The starting design is a 65-residue helical minibinder that lies against a largely helical surface of its target, a DUF3368 domain-containing protein from Cytophagales. All structures and effects described here are computed, not measured.

Target sequence: MISATPDNLVISDTSCLVLLTNIDELDLLRRCYDRILITPEVATEYGIPLPEWIEIRSPSDRNMQQVLLETLDLGEATALSLAWELRHYTVIIDDLKARKAGIRMGLRVTGTIGVIVRAKQKGILTQATPILAKVQQTNFRVSDNVIAEAIREAGE

Starting design: QSEEEVEEEIEDPVERMSFADMLEIFLEGLDSLLYKYENGKASDERVEHFLDYFFRFLEIAARHQ

The predicted pose of the binder on its target:
């Protein structure tokens, strides 16, 4: 197990930003990770002023993005393309199809639920369960099995 | 047996990148693009651009294997 990743840099898609904003927990990203990057396209989709600690960065090569756009949404395609270019960082992606693409590209992929579990494991949250309950009150697509497993991973 | 499974789960994401997996990404994109093309929803130029990049990927991959 590599317990000391040199950079806790993460690239986020739109769904993570929207969900965490909707449950008033966006600050969890800043507390869990050293650097949070998004693409201009994700920033546009999010559509709300960003906190100063979210960095906007474009992929320098748009060819991979164009390939991914044939099967994925714009924000996802650009986030994965940026992660592909940077290679060593985690991408937060919730859509199953986009997650599968990221895994095939050799990227480390996590979801928004994974961020919440990480926040509990790092002691940022005293309990993950109340936060996961807020997620269940939104239209965020997550199965009861995923929530139950997240609670177990959080030691609750 | 269980150590082997644990080692694979800890693999660096860069080590999980493979030609076969990337080929699947391109083929899924191409399948989607050709469907759109056949239904008048993608231009000749878009198809040509995709294929040019796909062939460049294949050329680069051949040099690194």
């Amino acid at each position: 197990m590599i317990s000391a990743t040199p950079d806790n840099l993460v690239i986020s898609d739109t769904s993570c930003l929207v969900l965490l904003t909707n449950i008033d927990e966006l600050d969890l990203l800043r507390r869990c990770y050293d650097r949070i990057l998004i693409t201009p396209e994700v920033a546009t989709e999010y559509g709300i002023p960003l906190p100063e600690w979210i960095e906007i960065r474009s992929p320098s090569d748009r060819n991979m993005q164009q390939v991914l756009l044939e099967t994925l949404d714009l924000g996802e395609a650009t986030a994965l393309s940026l992660a592909w270019e940077l290679r060593h960082y985690t991408v937060i992606i919730d859509d199953l199809k986009a997650r599968k693409a990221g895994i095939r590209m050799g990227l480390r992929v996590t979801g928004t639920i994974g961020v919440i579990v990480r926040a509990k494991q790092k002691g940022i949250l005293t309990q993950a369960t109340p936060i996961l309950a807020k997620v269940q009150q939104t239209n965020f697509r997550v199965s009861d099995n995923v929530i139950a497993e997240a609670i177990r991973e959080a030691g609750e | 047996q269980s150590e082997e499974e644990v080692e694979e789960e800890i693999e660096d994401p860069v080590e999980r990148m493979s030609f076969a997996d990337m080929l699947e990404i391109f083929l899924e994109g191409l399948d989607s693009l050709l469907y759109k093309y056949e239904n008048g929803k993608a231009s000749d130029e878009r198809v040509e651009h995709f294929l040019d990049y796909f062939f460049r990927f294949l050329e680069i991959a051949a040099r690194h294997q």

The binder's second and third helices make most of the contacts. Its Met17, Met22, Ile25, Phe26, Phe50 and Tyr53 cover a nonpolar patch formed by target Met64, Val67, Trp84, Ala101 and Met105. On one side, binder Glu24 and Glu28 form salt bridges with target Arg104. On the other, binder Lys36 and Arg46 pair with target Glu70.

The first mutant carries Leu33→Lys, and predicted binding moves sharply downward. Leu33 packs against target Glu70, whereas the mutant cannot be placed on the target with confidence. Lysine might seem a natural partner for glutamate, but two positive side chains already serve Glu70, and the leucine's nonpolar packing probably matters more.

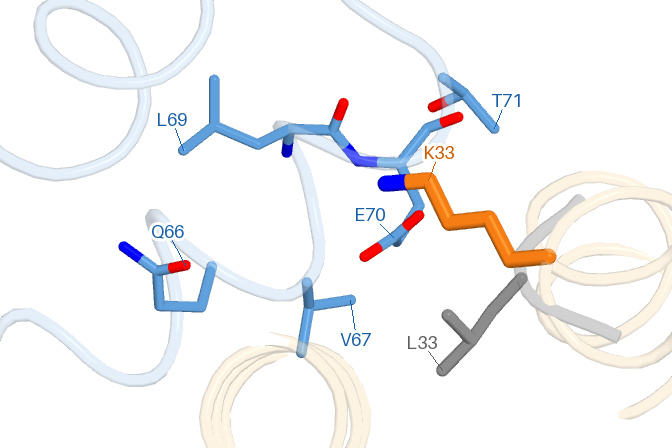
Leu33→Lys, laid onto the earlier pose near target Val67, Glu70 and Thr71, with the old side chain gray, the new one orange and target residues blue. These views use one predicted model apiece and draw its polar contacts as dashes; the text counts only contacts that most of the models share.

With Glu24→Asn and Phe26→Tyr together, modelled binding drops steeply. No reliable pose emerges. The first swap removes the charge that pairs with target Arg104, and the second adds a hydroxyl to a ring lying against target Met64 and Val67. Either could be responsible.

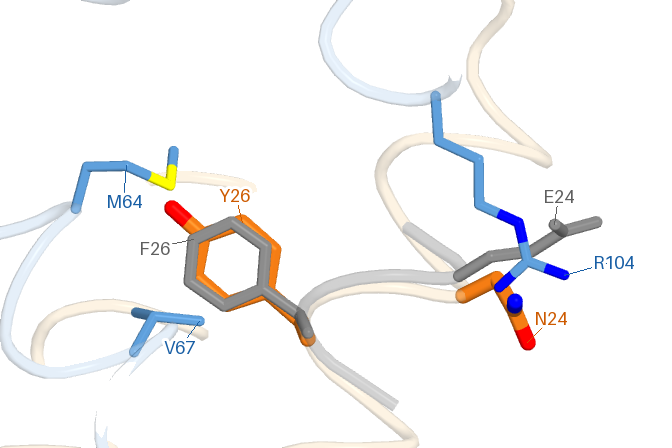
Phe26→Tyr and Glu24→Asn, with target Met64, Val67 and Arg104.

Glu24→Tyr with Phe50→Trp renders the binder far less sticky in the prediction. Its placement is again uncertain. Besides giving up a salt bridge to target Arg104, the mutant has a bulkier ring where Phe50 meets target Val67 and Glu70, which may crowd that site.

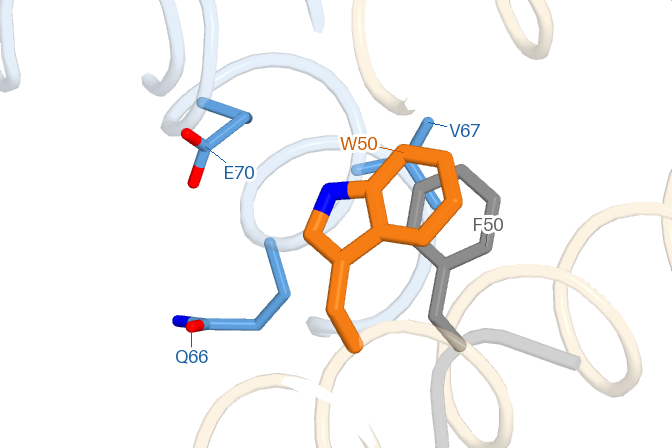
Phe50→Trp, with target Gln66, Val67 and Glu70.

Phe50→Ala alone seems to hurt predicted binding badly. A methyl group cannot replace the ring's packing against target Val67 and Glu70, and the model finds no convincing pose. The ring may also help hold the binder's helices together.

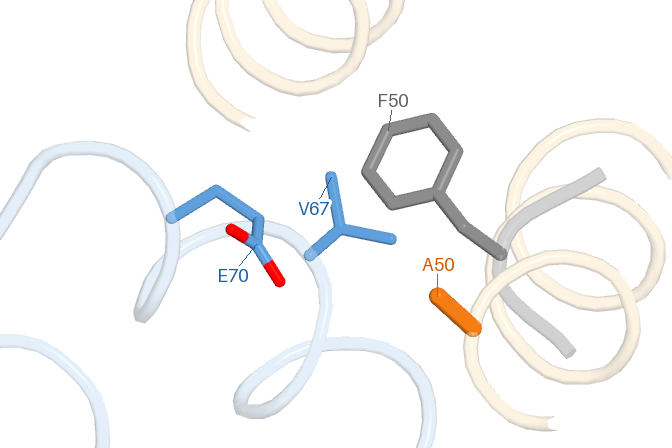
Phe50→Ala, with target Val67 and Glu70.

Should Asp21→Asn and Leu33→His be made, recognition of the target is expected to deteriorate severely. Asp21 rests against target Arg104 and Leu33 against target Glu70, but the mutant has no dependable pose. Both polar replacements of Leu33 have now accompanied large losses, although the second swap here prevents a firm attribution.

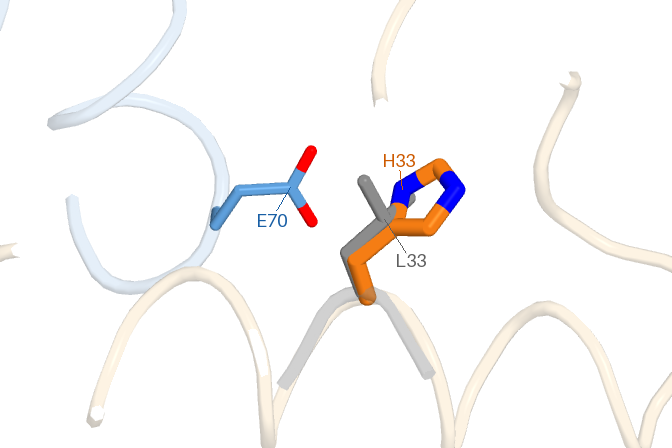
Leu33→His, with target Glu70.

For Met22→Phe with Arg56→Lys, the predicted direction of binding is downward. The pose becomes uncertain. Arg56 only grazes target Asn63, while Met22 fits among target Met64, Trp84 and Met105. A rigid ring replacing that flexible chain is the likelier cause, though neither swap is tested alone.

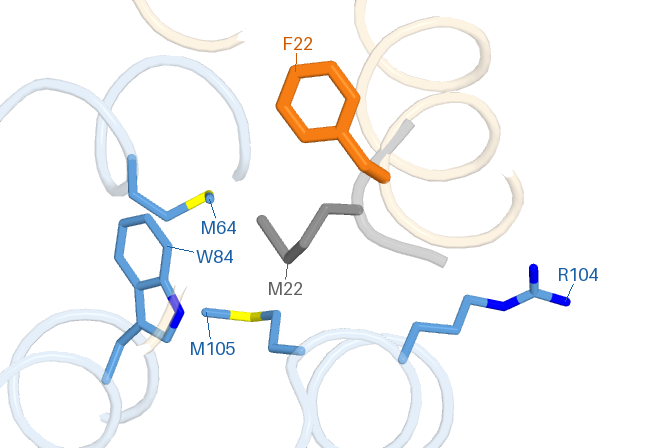
Met22→Phe, with target Met64, Trp84, Arg104 and Met105.

With Pro13→Val and Asp21→Asn, modelled binding rises greatly, and this mutant becomes the best design so far. Pro13 scarcely reaches target Gly106, whereas Val13 packs against the nonpolar target residues Met64 and Trp84. Asn21 keeps the packing on target Arg104 and adds a hydrogen bond to its backbone, for which an amide, unlike aspartate, can act as donor.

The pose also shifts. Binder Gln1 and Glu9 reach target Asn63 and Asp61, respectively, while binder Met22 leaves target Trp84 and Met105, and binder Ile25 leaves target Ala101. The gain cannot be divided between the swaps, but the presence of Asn21 here points toward His33 as the earlier problem.

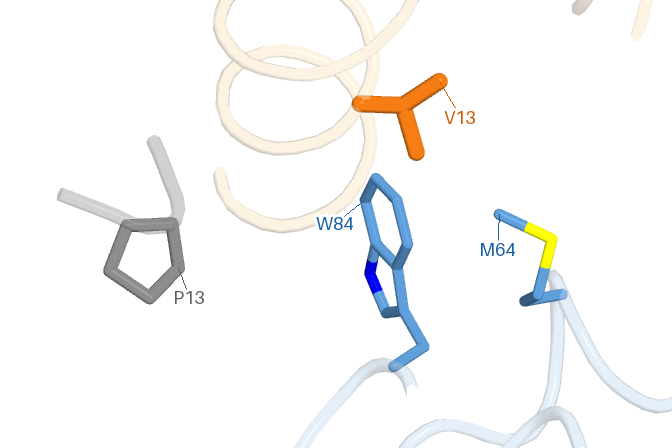
Pro13→Val, with the old binder laid onto the new pose beside target Met64 and Trp84.

Lys36→Arg leaves the binder about as sticky as before in the model, and is not kept. Arginine makes the same salt bridge and backbone hydrogen bond with target Glu70, so either positive side chain appears adequate. Binder Ser32 loses its packing on Glu70 at no evident cost.

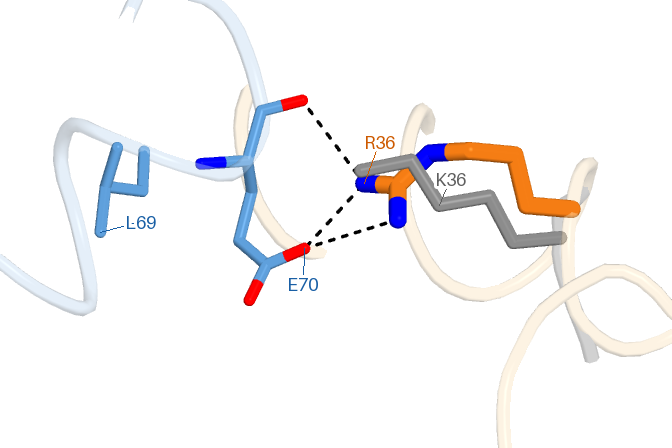
Lys36→Arg, with target Leu69 and Glu70.

His49→Trp seems to help predicted binding, and is carried forward. In the shifted pose, His49 has no steady contact with the target. The larger indole spans target Asn63, Gln66 and Val67, plausibly covering helix surface that histidine leaves unused.

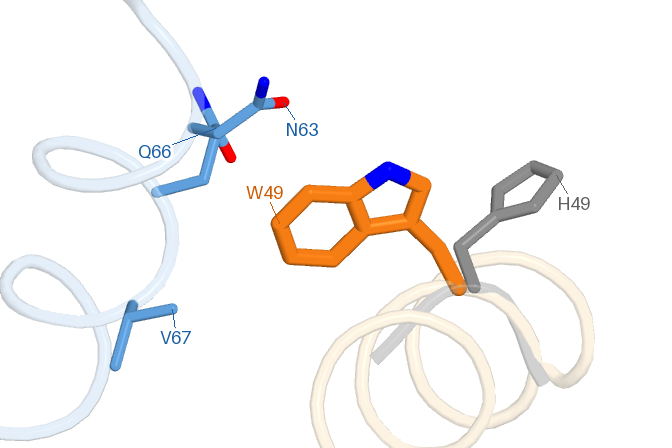
His49→Trp, with target Asn63, Gln66 and Val67.

If Arg16→Tyr and Phe50→Met are made, computed recognition deteriorates sharply. Tyr16 still packs on target Trp84 and Arg87 but loses arginine's hydrogen bond to the Trp84 backbone. Met50 keeps contact with target Val67 and gives up Glu70. New hydrogen bonds from binder Asp12 to target Trp84 and from binder Arg46 to the backbone of target Gln66 do not compensate.

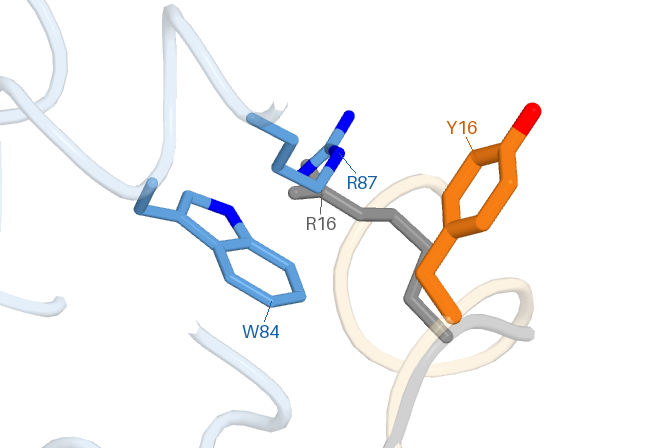
Arg16→Tyr, with target Trp84 and Arg87.

Ser32→Ala gives predicted binding no clear direction, and serine stays. Alanine trades a hydrogen bond to the backbone of target Glu70 for packing on that residue, and binder Asp12 gains a hydrogen bond to target Trp84. The serine hydroxyl appears dispensable.

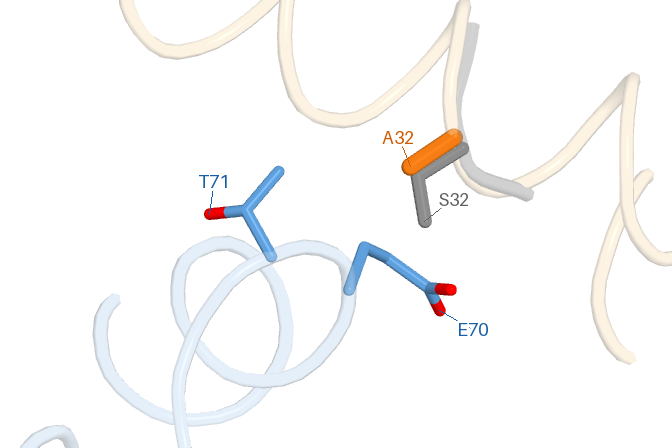
Ser32→Ala, with target Glu70 and Thr71.

When Arg16→Tyr is tried alone, binding drops steeply, according to the model. Tyrosine now only brushes target Trp84 and Arg87, the backbone hydrogen bond is gone, and binder Asp12 loses its salt bridge to Arg87. Arginine's reach and hydrogen bonding apparently outweigh its closeness to the like-charged Arg87. This swap could account for the preceding double mutant's loss without any contribution from Met50.

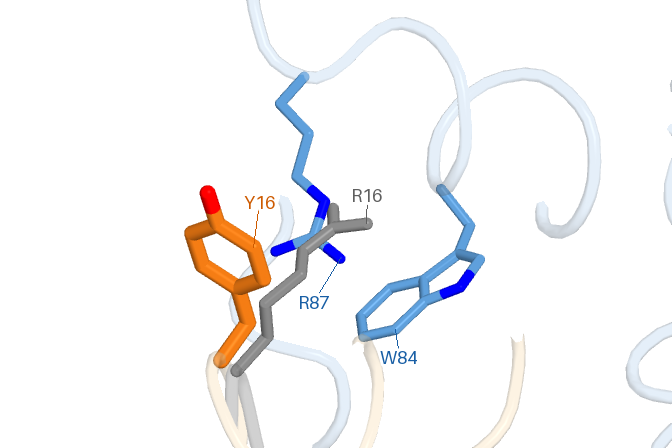
Arg16→Tyr as a single swap, with target Trp84 and Arg87.

Glu9→Gln renders the binder no more or less sticky in the prediction, and is set aside. Glutamine keeps the hydrogen bond to target Asn63 and packs on target Asp61 without glutamate's like charge. That repulsion seems to cost little.

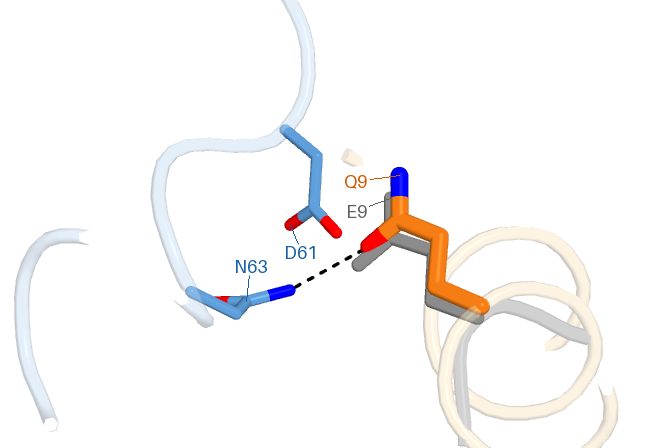
Glu9→Gln, with target Asp61 and Asn63.

Asn21→Gly appears very damaging to modelled binding. Glycine loses the hydrogen bond to the backbone of target Arg104 and nearly all the packing there. It may also weaken the binder's second helix, so the loss need not reflect contacts alone.

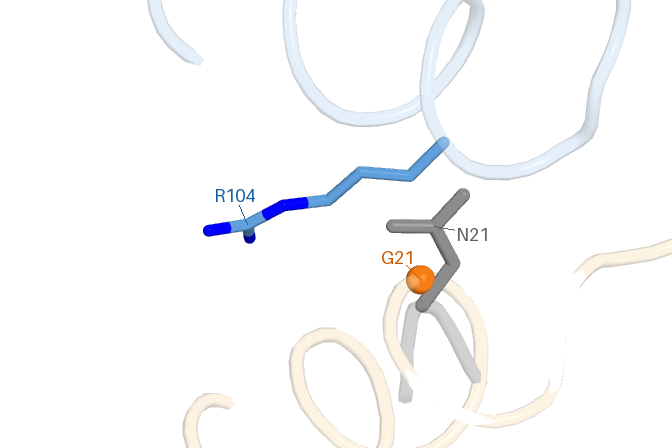
Asn21→Gly, with target Arg104.

Should Glu9→Gln be combined with Phe26→Leu, recognition is predicted to improve, and this mutant becomes the best design so far. Gln9 packs on target Asp61 and Asn63, Leu26 touches target Val67 as phenylalanine does, and binder Asp12 gains a hydrogen bond to target Trp84. Since Gln9 alone is neutral, the gain probably comes from Leu26 or the combination. The smaller side chain may fit more comfortably, but the contacts do not settle this.

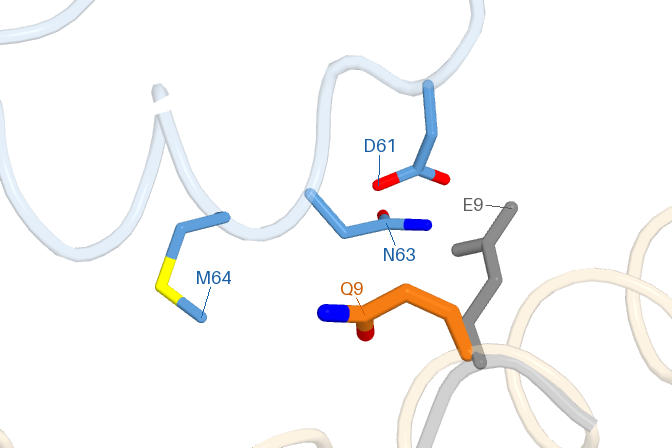
Glu9→Gln, with target Asp61, Asn63 and Met64.

For Val6→Ile with Phe50→Tyr, predicted binding moves neither up nor down appreciably, and neither swap is kept. Binder residue 6 remains at the fringe of target Asn63. Tyr50 preserves the packing on target Val67 and Glu70, suggesting that a six-membered aromatic ring suits the site with or without a hydroxyl.

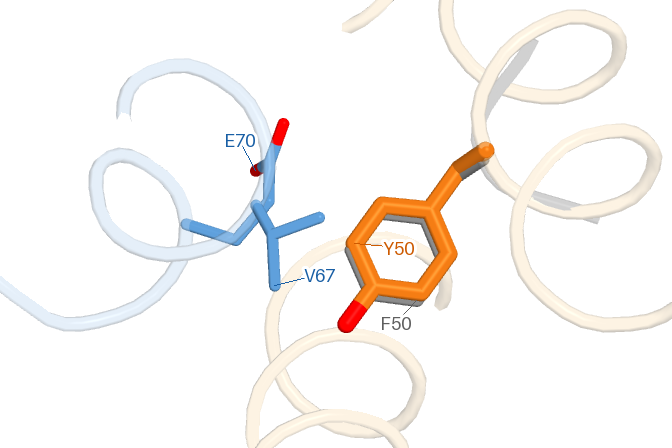
Phe50→Tyr, with target Val67 and Glu70.

With Glu15→Lys, modelled binding holds steady, and the best design so far stands. Neither side chain makes lasting contact with the target, which likely explains why reversing the charge is tolerated. A new hydrogen bond from binder Gln1 to target Asp61 brings no clear benefit.

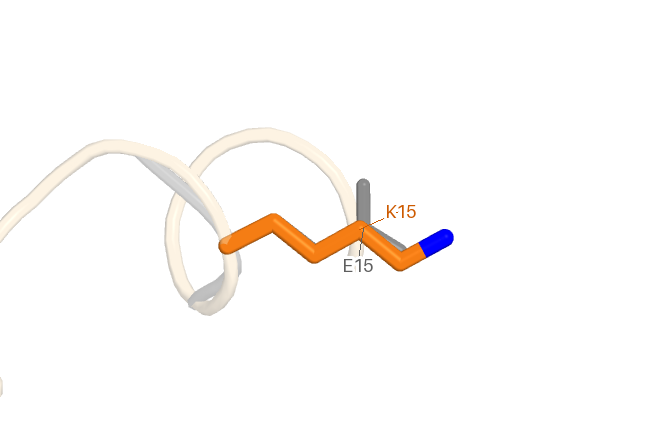
Glu15→Lys, with no target residue close enough to be drawn.

Glu24→Gly with Glu28→Ala leaves the binder about equally sticky in the model, and is not adopted. Both salt bridges to target Arg104 disappear, with Gly24 only skimming that residue and Ala28 skimming target Thr71. The bridges therefore seem to add little. This casts suspicion on Tyr26 and Trp50 in the earlier mutants that also replaced Glu24, although those were made before the pose shifted.

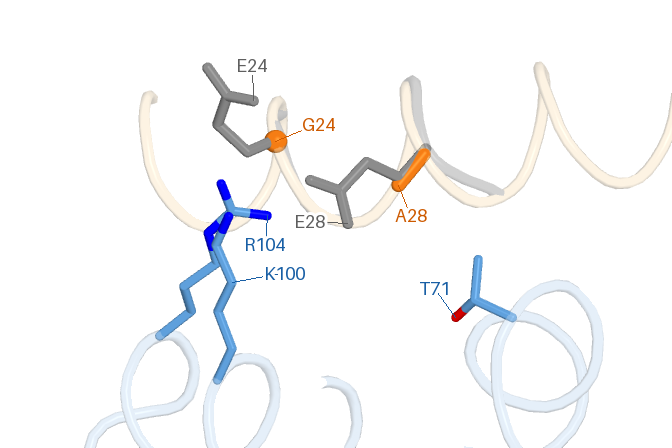
Glu28→Ala and Glu24→Gly, with target Thr71, Lys100 and Arg104.

The best design overall carries Glu9→Gln, Pro13→Val, Asp21→Asn, Phe26→Leu and His49→Trp. It has a confidently modelled interface and is predicted to bind far better than the start.

Final design: QSEEEVEEQIEDVVERMSFANMLEILLEGLDSLLYKYENGKASDERVEWFLDYFFRFLEIAARHQ

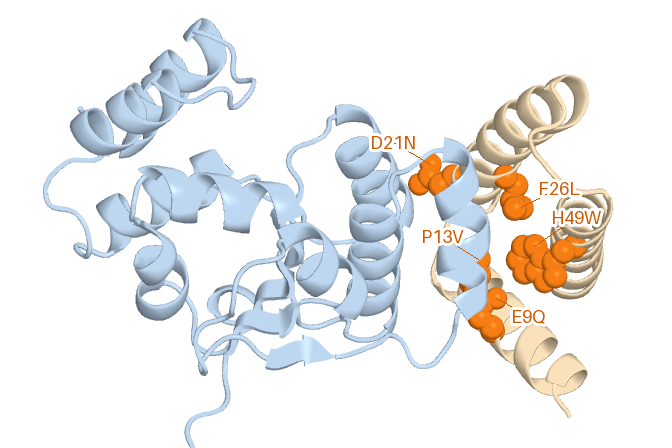
The whole final complex, with the target pale blue, the binder pale orange and the side chains that differ from the start as orange spheres.

The predictions favor a binder that combines nonpolar packing with hydrogen bonds to the target's backbone. Around target Trp84 and Arg104, they favor Arg16 and Asn21, the two binder residues whose single replacement in the shifted pose is most costly, with a small nonpolar Val13 alongside. Along the target helix from Asn63 to Glu70, they favor a broad ring at binder position 49, phenylalanine or tyrosine at 50, leucine at 33 and probably leucine at 26. Either lysine or arginine at binder position 36 pairs adequately with target Glu70.

The predictions argue against lysine at binder position 33, alanine at 50, tyrosine at 16 and glycine at 21. His33, Phe22, Tyr26 and Trp50 are also suspect, though each appears only alongside another swap. Charge is a weak guide by itself: the binder's acidic residues at 9, 15, 24 and 28 can be replaced with little predicted effect, while Arg16 is favored even beside a positive target residue.